The surface covered by the binder was a largely helical face of a DUF7660 domain-containing protein from Bacteroidota, together with the loop near its N-terminus. It mixed aromatic and aliphatic side chains with charged ones. The binder, a nanobody, met it with all three complementarity-determining regions (CDRs).

Target sequence: MGNNTLPEEVTDRKSFVEFCNSLRTEFNADNDSWKNNTLSTFLEALESYANDIQGYYNNNHLGINADIPTWRTFAAILRGASIYE

Starting nanobody, numbered sequentially along the chain: QVQLVESGGGSVQAGGSLRLSCAASGSTSRIQLYGWFRQAPGKEREGVAALVKATGKTYYANSVKGRFTVSLDNAKNTVYLQMNSLKPEDTALYYCAAVHMPLGSVFSPNNYDYWGQGTQVTVSA

The predicted pose of the binder on its target:
Amino acid sequence: MGNNTLPEEVTDRKSFVEFCNSLRTEFNADNDSWKNNTLSTFLEALESYANDIQGYYNNNHLGINADIPTWRTFAAILRGASIYE
Amino acid sequence: QVQLVESGGGSVQAGGSLRLSCAASGSTSRIQLYGWFRQAPGKEREGVAALVKATGKTYYANSVKGRFTVSLDNAKNTVYLQMNSLKPEDTALYYCAAVHMPLGSVFSPNNYDYWGQGTQVTVSA
């Protein structure tokens, strides 16, 4: 019964929809847990993390090219935007 | 920054139980994943268990499934590892780890940014 909450597990459109549902559920339950809990701050963080994520992939030794669009990378950017600064 | 402090290690006979604790402090609201790792002498650090903070979803290495349980007390920012039916091969230094933005395998040490000092678990035959 686990939610699809980790970007590594997001591999197709269906798992991406499930991932988005878990983000929405988390926010609605306690939006103060998100550092970026307004649309403006979330979008700013989304831009910043999308720009920086290749470095994080490299530091984690994942061998992922962030310039290749994948459901996993889209999920990772969304997950990070909730707290990235 | 996050600080992690483990406790609860010790010596126990095979078949026994121990509960490890990991107290988190600092920017704990940003933690998205906790992990437990262990390292036996001469071996590489290996992932044992993990817990997703937001959902409580748990992951276990095959070697510990059914024997170990990871849990979180959010009010205390404390992660626990309940270790039952301990075996001599569970002898190791156990580490708590945490990360804000988990990108890879929950069992890969490279995917965790913050680490505790470790607590020793020794299981005698």

Every structure here was a computer model, and every effect on binding was predicted from the modelled interface, not measured. Each step mutated the working design, the best nanobody up to that point, and was compared with it.

The first step was Y59R, in CDR2. The nanobody's Tyr59 lay against the target's Leu6 and Glu9 and formed a hydrogen bond with the glutamate. The mutation was predicted to destabilize the complex severely, and no reliable binding geometry emerged. Arginine could in principle pair with Glu9, but probably could not replace the flat ring against Leu6.

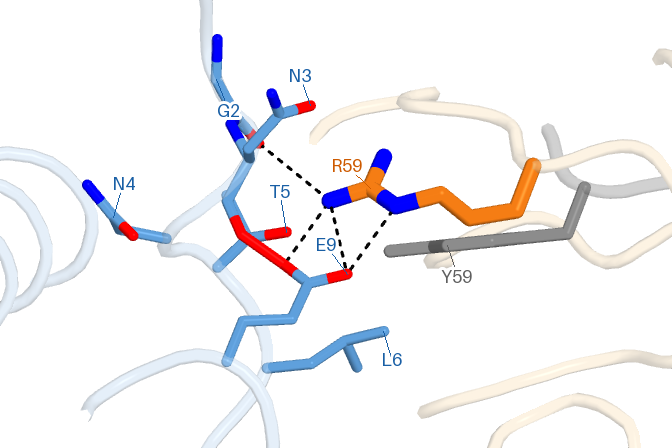
Y59R near the target's Thr5, Leu6 and Glu9, with the old side chain gray, the new one orange and target residues blue. Dashes in these pictures mark polar contacts in a single prediction; some don't hold up in repeat predictions, and the text doesn't count them.

V52L and L103F were tried together. Val52 touched the target's Leu6, while Leu103, in CDR3, rested against Tyr56 and Tyr57 and hydrogen-bonded through its backbone to Arg72. A large destabilization was predicted, with the nanobody's placement uncertain. Both mutations added bulk, so crowding at either site was plausible.

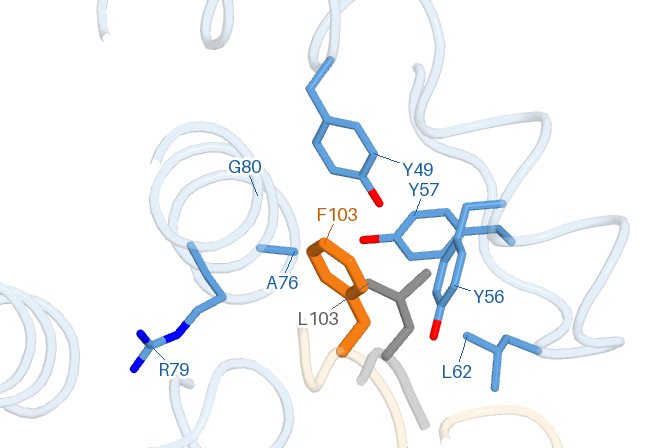
L103F beside the target's Tyr49, Tyr56, Tyr57 and Ala76.

K57R replaced a CDR2 lysine that formed a salt bridge with the target's Glu9. Although the charge was conserved, the complex was predicted to be far less stable and could not be modelled convincingly. The broad guanidinium group may have fitted poorly where lysine's compact tip had sat.

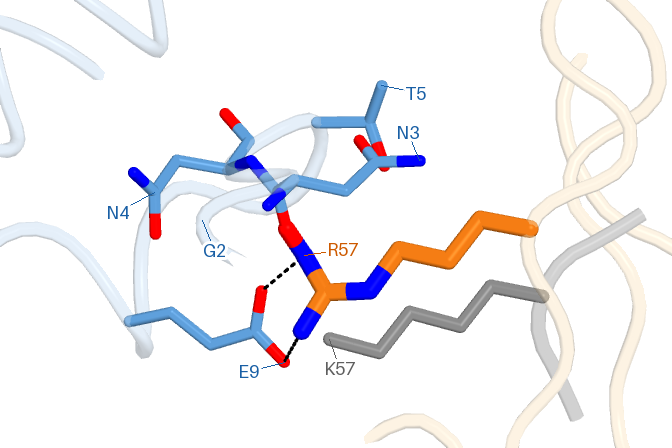
K57R near the target's Asn3, Thr5 and Glu9.

N111T altered a CDR3 asparagine that only brushed the target's Asn60 and Leu62. This mutation was predicted to stabilize the complex and entered the working design. Thr111 merely grazed Asn60, so direct contacts did not explain the gain.

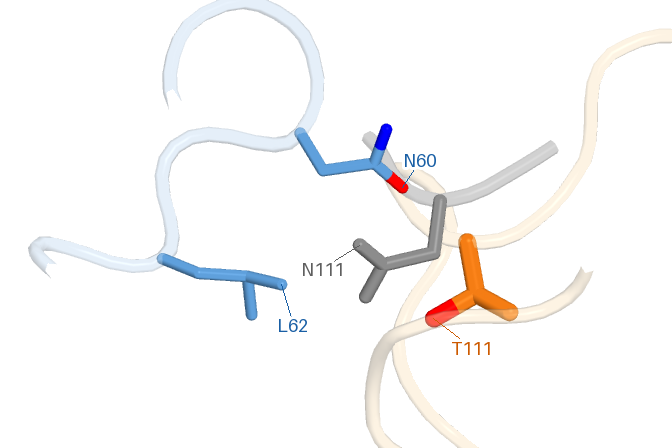
N111T beside the target's Asn60 and Leu62.

The next step combined M101V and V106P. Met101 spread across the target's Tyr49, Tyr56, Gly80, Ile83 and Tyr84, whereas Val106 hardly reached Leu6. The pair was predicted to stabilize the complex, and both were carried forward. Val101 lay against Tyr49, Arg79, Gly80 and Ile83, and Pro106 settled onto Leu6. In CDR1, Ser29 gained a hydrogen bond to the target's Lys35, Gln32 gained one to the Arg79 backbone, and Arg30 reached Glu85, although CDR3's His100 drew back from Ile83. A shorter side chain and a stiffer loop may have seated the nanobody better, but neither mutation could be credited separately.

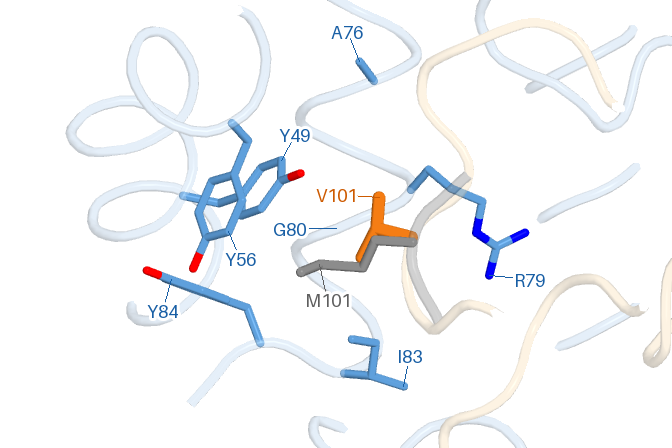
M101V among the target's Tyr49, Tyr56, Arg79, Gly80, Ile83 and Tyr84.

V101N and G104I followed. Val101 occupied the patch around the target's Tyr49 and Ile83, and Gly104 passed lightly by Glu8, Leu62 and Arg72. The prediction was a sharply destabilized complex with no dependable arrangement. Burying an amide on a nonpolar patch could have been costly, as could forcing a branched residue into a glycine's place.

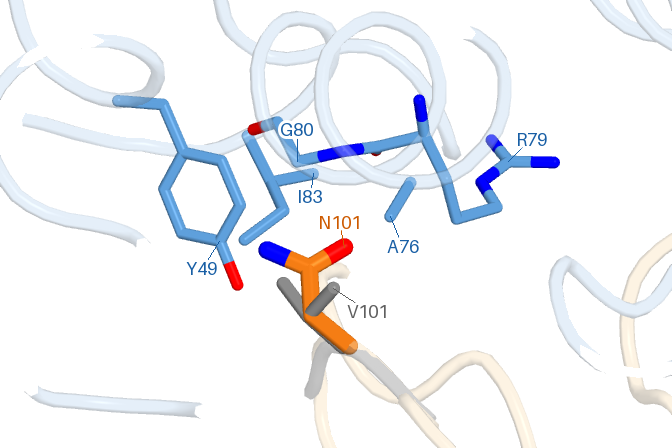
V101N, overlaid on the working design's pose, near the target's Tyr49, Gly80 and Ile83.

P102I was paired with L103F. Pro102 contacted the target's Leu6, and Leu103 now touched Ala76 as well as the tyrosines and Arg72. Together they were predicted to destabilize the complex greatly, leaving its geometry unresolved. Phenylalanine's recurrence suggested limited room at position 103, though losing proline's rigidity could also have been responsible.

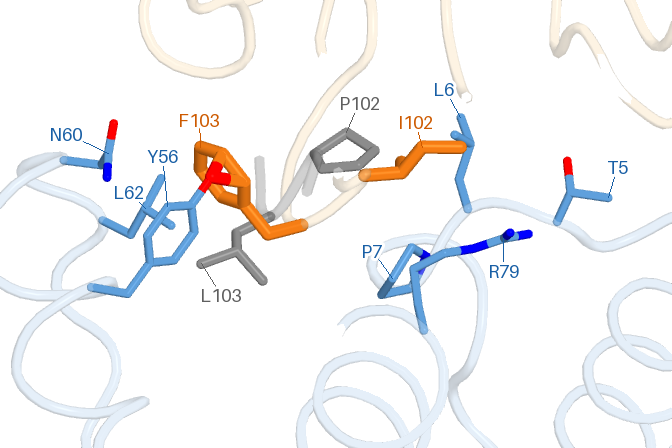
P102I and L103F near the target's Leu6, Tyr56, Leu62 and Arg79.

H100W and S105F changed CDR3 residues that barely met the target, at Ile83 and Glu8 respectively. Predicted stability fell steeply, and the model found no trustworthy fit. Light contact need not mean spare room, and either large ring might have distorted the loop.

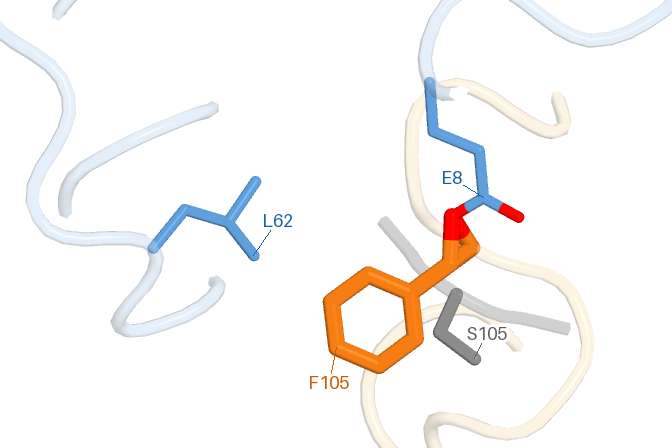
S105F near the target's Glu8 and Leu62.

T55S and L103K came next. Thr55 leaned on the target's Thr5, and Leu103 sat against Tyr56, Tyr57 and Ala76. The combination was predicted to be strongly destabilizing, with no clear binding mode. A charge in leucine's hydrophobic site seemed the likelier cause, but the serine was not tested alone.

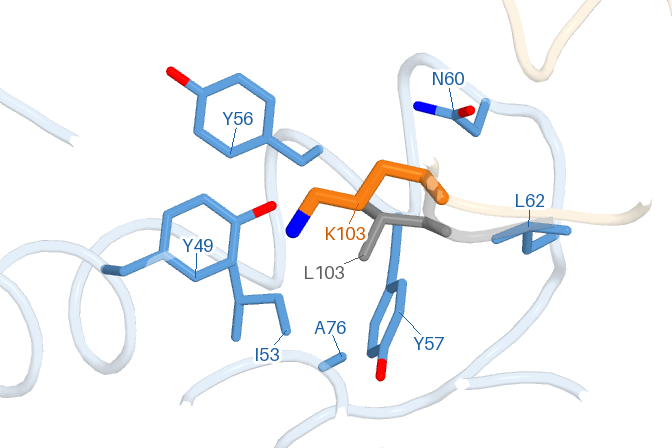
L103K, overlaid on the working design's pose, among the target's Tyr56, Tyr57 and Ala76.

A54L enlarged a CDR2 alanine that touched the target's Glu26. It was predicted to destabilize the complex. Leu54 reached both Glu26 and Ser33, and the nanobody's Val52 and Tyr59 picked up contacts with Thr5, but Ser29 lost its hydrogen bond to Lys35. The added bulk may have nudged the nanobody into a poorer position despite the new contacts.

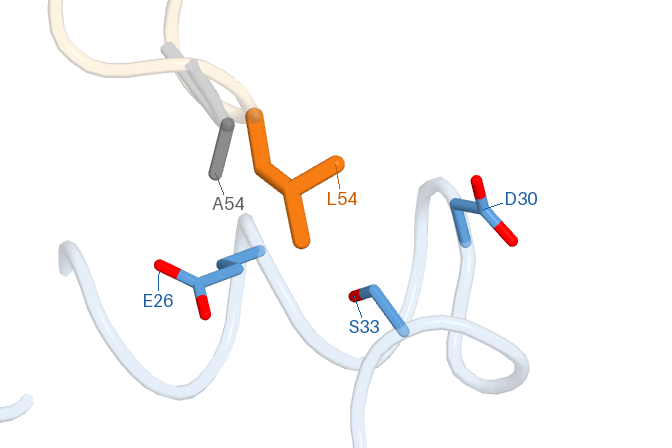
A54L beside the target's Glu26, Asp30 and Ser33.

T55L, on its own, replaced the threonine lying against the target's Thr5. The predicted stability was essentially unchanged, and the mutation was not adopted at this step. Leu55 lay against Thr25 and Glu26 instead, while the nanobody's Lys57 took up contact with Thr5. This looked like an even exchange of packing.

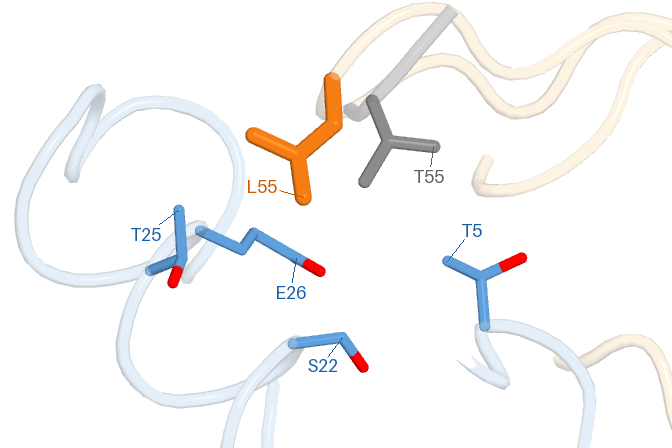
T55L near the target's Thr5, Ser22, Thr25 and Glu26.

S29T and P102A altered the serine hydrogen-bonded to the target's Lys35 and the proline resting on Leu6. A less stable complex was predicted. Thr29 only skimmed Ser33, and Ala102 scarcely touched Leu6 and Pro7. The nanobody's Gln32 also lost its hydrogen bonds to Arg79, and Val101 parted from Tyr49. The interface appeared to have loosened broadly, through either mutation or both.

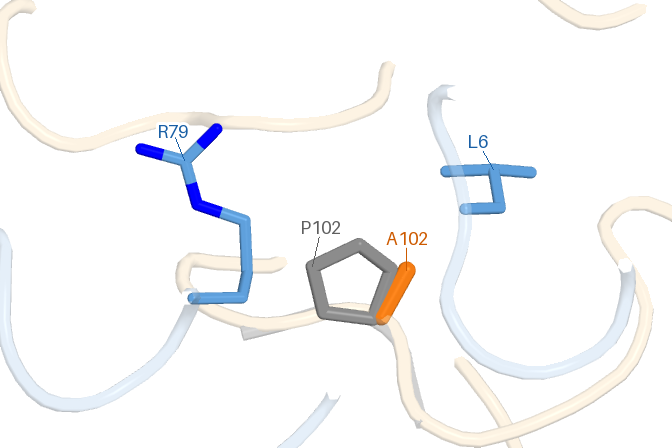
P102A near the target's Leu6 and Arg79.

S29G and L103S removed the hydroxyl that bonded to the target's Lys35 and the hydrocarbon that lay against Tyr56, Tyr57 and Ala76. These mutations were predicted to destabilize the complex heavily, and no credible structure resulted. Serine would probably have left leucine's site unfilled, while glycine may have made CDR1 more mobile.

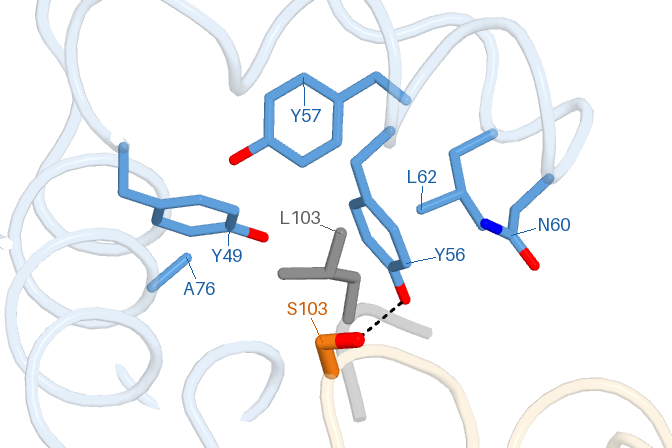
L103S among the target's Tyr56, Tyr57, Leu62 and Ala76.

K57N revisited the lysine, which by then bonded to the backbone of the target's Asn3 as well as pairing with Glu9. The complex was predicted to be much less stable, its geometry in doubt. Asparagine lacked both reach and charge. Taken with the arginine result, this suggested that lysine's slender shape mattered, and not charge alone.

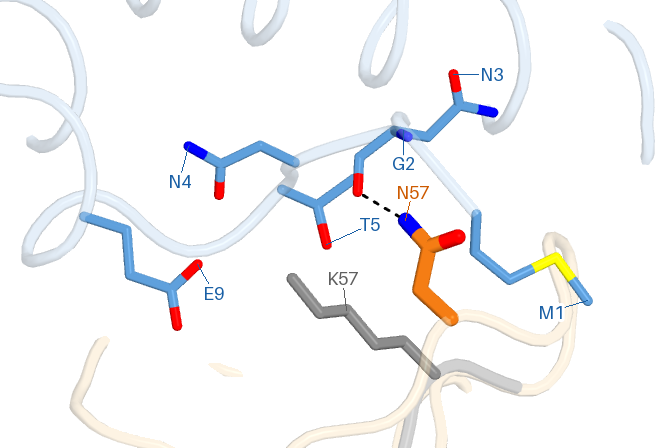
K57N near the target's Asn3, Thr5 and Glu9.

R30Y exchanged an arginine that lay along the target's Lys35 and Ile83 and formed a salt bridge with Glu85. It was predicted neither to stabilize nor to destabilize the complex appreciably, so arginine stayed. Tyr30 covered Ser33, Lys35 and Ile83. The salt bridge disappeared, as did the links from the nanobody's Ser29 to Lys35, Gln32 to the Arg79 backbone, and Val101 to Tyr49. Packing by the ring may have offset these losses.

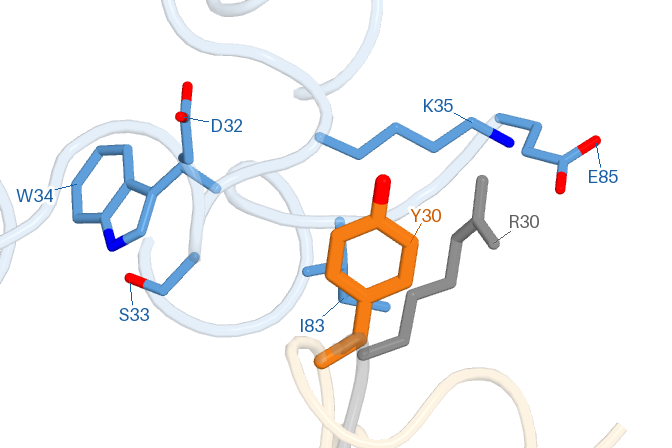
R30Y beside the target's Ser33, Lys35, Ile83 and Glu85.

L33I swapped a CDR1 leucine, in only faint contact with the target's Leu6, for its isomer. A major destabilization was predicted, and the nanobody could not be placed with confidence. Target contacts offered little explanation, though branching nearer the backbone might have disturbed the nanobody's own packing.

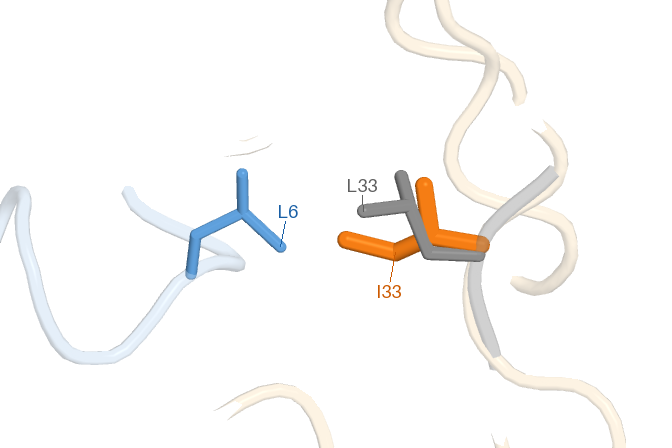
L33I, overlaid on the working design's pose, near the target's Leu6.

S29A and G104S changed the serine bonded to the target's Lys35 and the glycine near Glu8, Leu62 and Arg72. The pair was predicted to destabilize the complex. Ala29 only grazed Asp32 and Lys35. Ser104 pressed against Leu62, but the nanobody's Val52, Thr55 and Leu103 lost hold of Leu6, Thr5 and Ala76, respectively. Even a small side chain at 104 may have displaced CDR3, although the missing Ser29 hydroxyl could also have contributed.

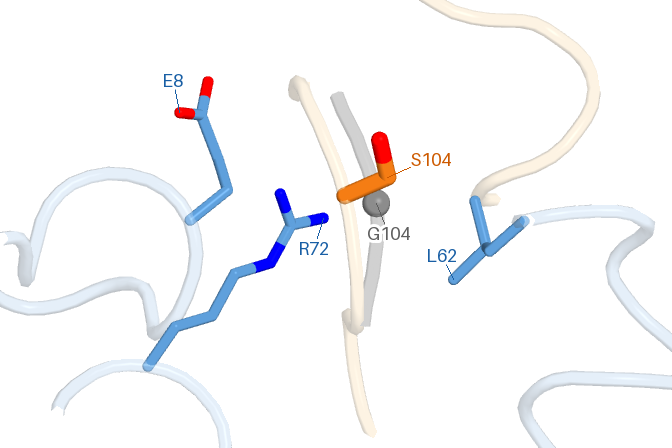
G104S near the target's Glu8, Leu62 and Arg72.

K53R was combined with T55L. Lys53 had no consistent contact with the target, and Thr55 rested on Thr5. This step was predicted to stabilize the complex, and both mutations were kept. Leu55 lay along the target's Ser22, Thr25 and Glu26, while Arg53 lightly touched Asp32 and Ser33. Because T55L alone had made little difference, the gain probably came from the arginine or from the pairing. Attraction to Asp32 was possible, but so slight a contact did not establish it.

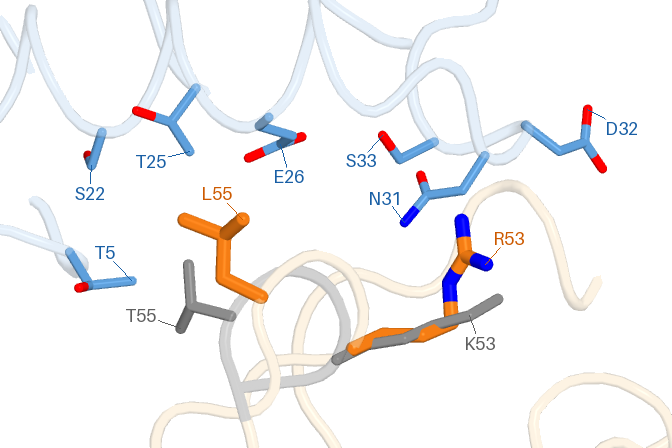
K53R and T55L near the target's Ser22, Thr25, Glu26, Asp32 and Ser33.

This was the best design overall. It carried K53R, T55L, M101V, V106P and N111T, its interface was modelled with confidence, and its complex was predicted to be far more stable than the starting one.

Final nanobody: QVQLVESGGGSVQAGGSLRLSCAASGSTSRIQLYGWFRQAPGKEREGVAALVRALGKTYYANSVKGRFTVSLDNAKNTVYLQMNSLKPEDTALYYCAAVHVPLGSPFSPNTYDYWGQGTQVTVSA

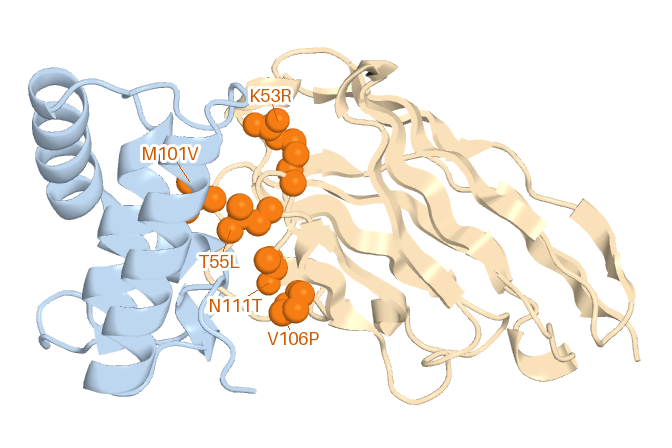
The final complex, with the target pale blue, the nanobody pale orange and the side chains that differ from the start as orange spheres.

Against this target, the predictions favored a CDR3 with modestly sized nonpolar side chains: Val101 against the target's Tyr49, Arg79, Gly80 and Ile83, Leu103 against Tyr56, Tyr57 and Ala76, and prolines 102 and 106 on Leu6. Glycine at 104 and threonine at 111 accompanied them. Most of these preferences came from paired mutations and were therefore tentative.

In CDR2, the predictions favored Tyr59 on the target's Leu6 and Glu9, a small residue at 54, and Arg53 together with Leu55. Lysine was preferred at 57, even though in the final model it lay against Thr5 without its earlier salt bridge. In CDR1, the favored design kept Leu33, with Ser29 hydrogen-bonded to the target's Lys35 and Gln32 to Arg79 and Ser82, while position 30 accepted arginine or tyrosine. The predictions argued against large aromatics in the middle of CDR3, against polar or charged residues at 101 and 103, and against assuming that a conservative swap such as K57R or L33I would be harmless.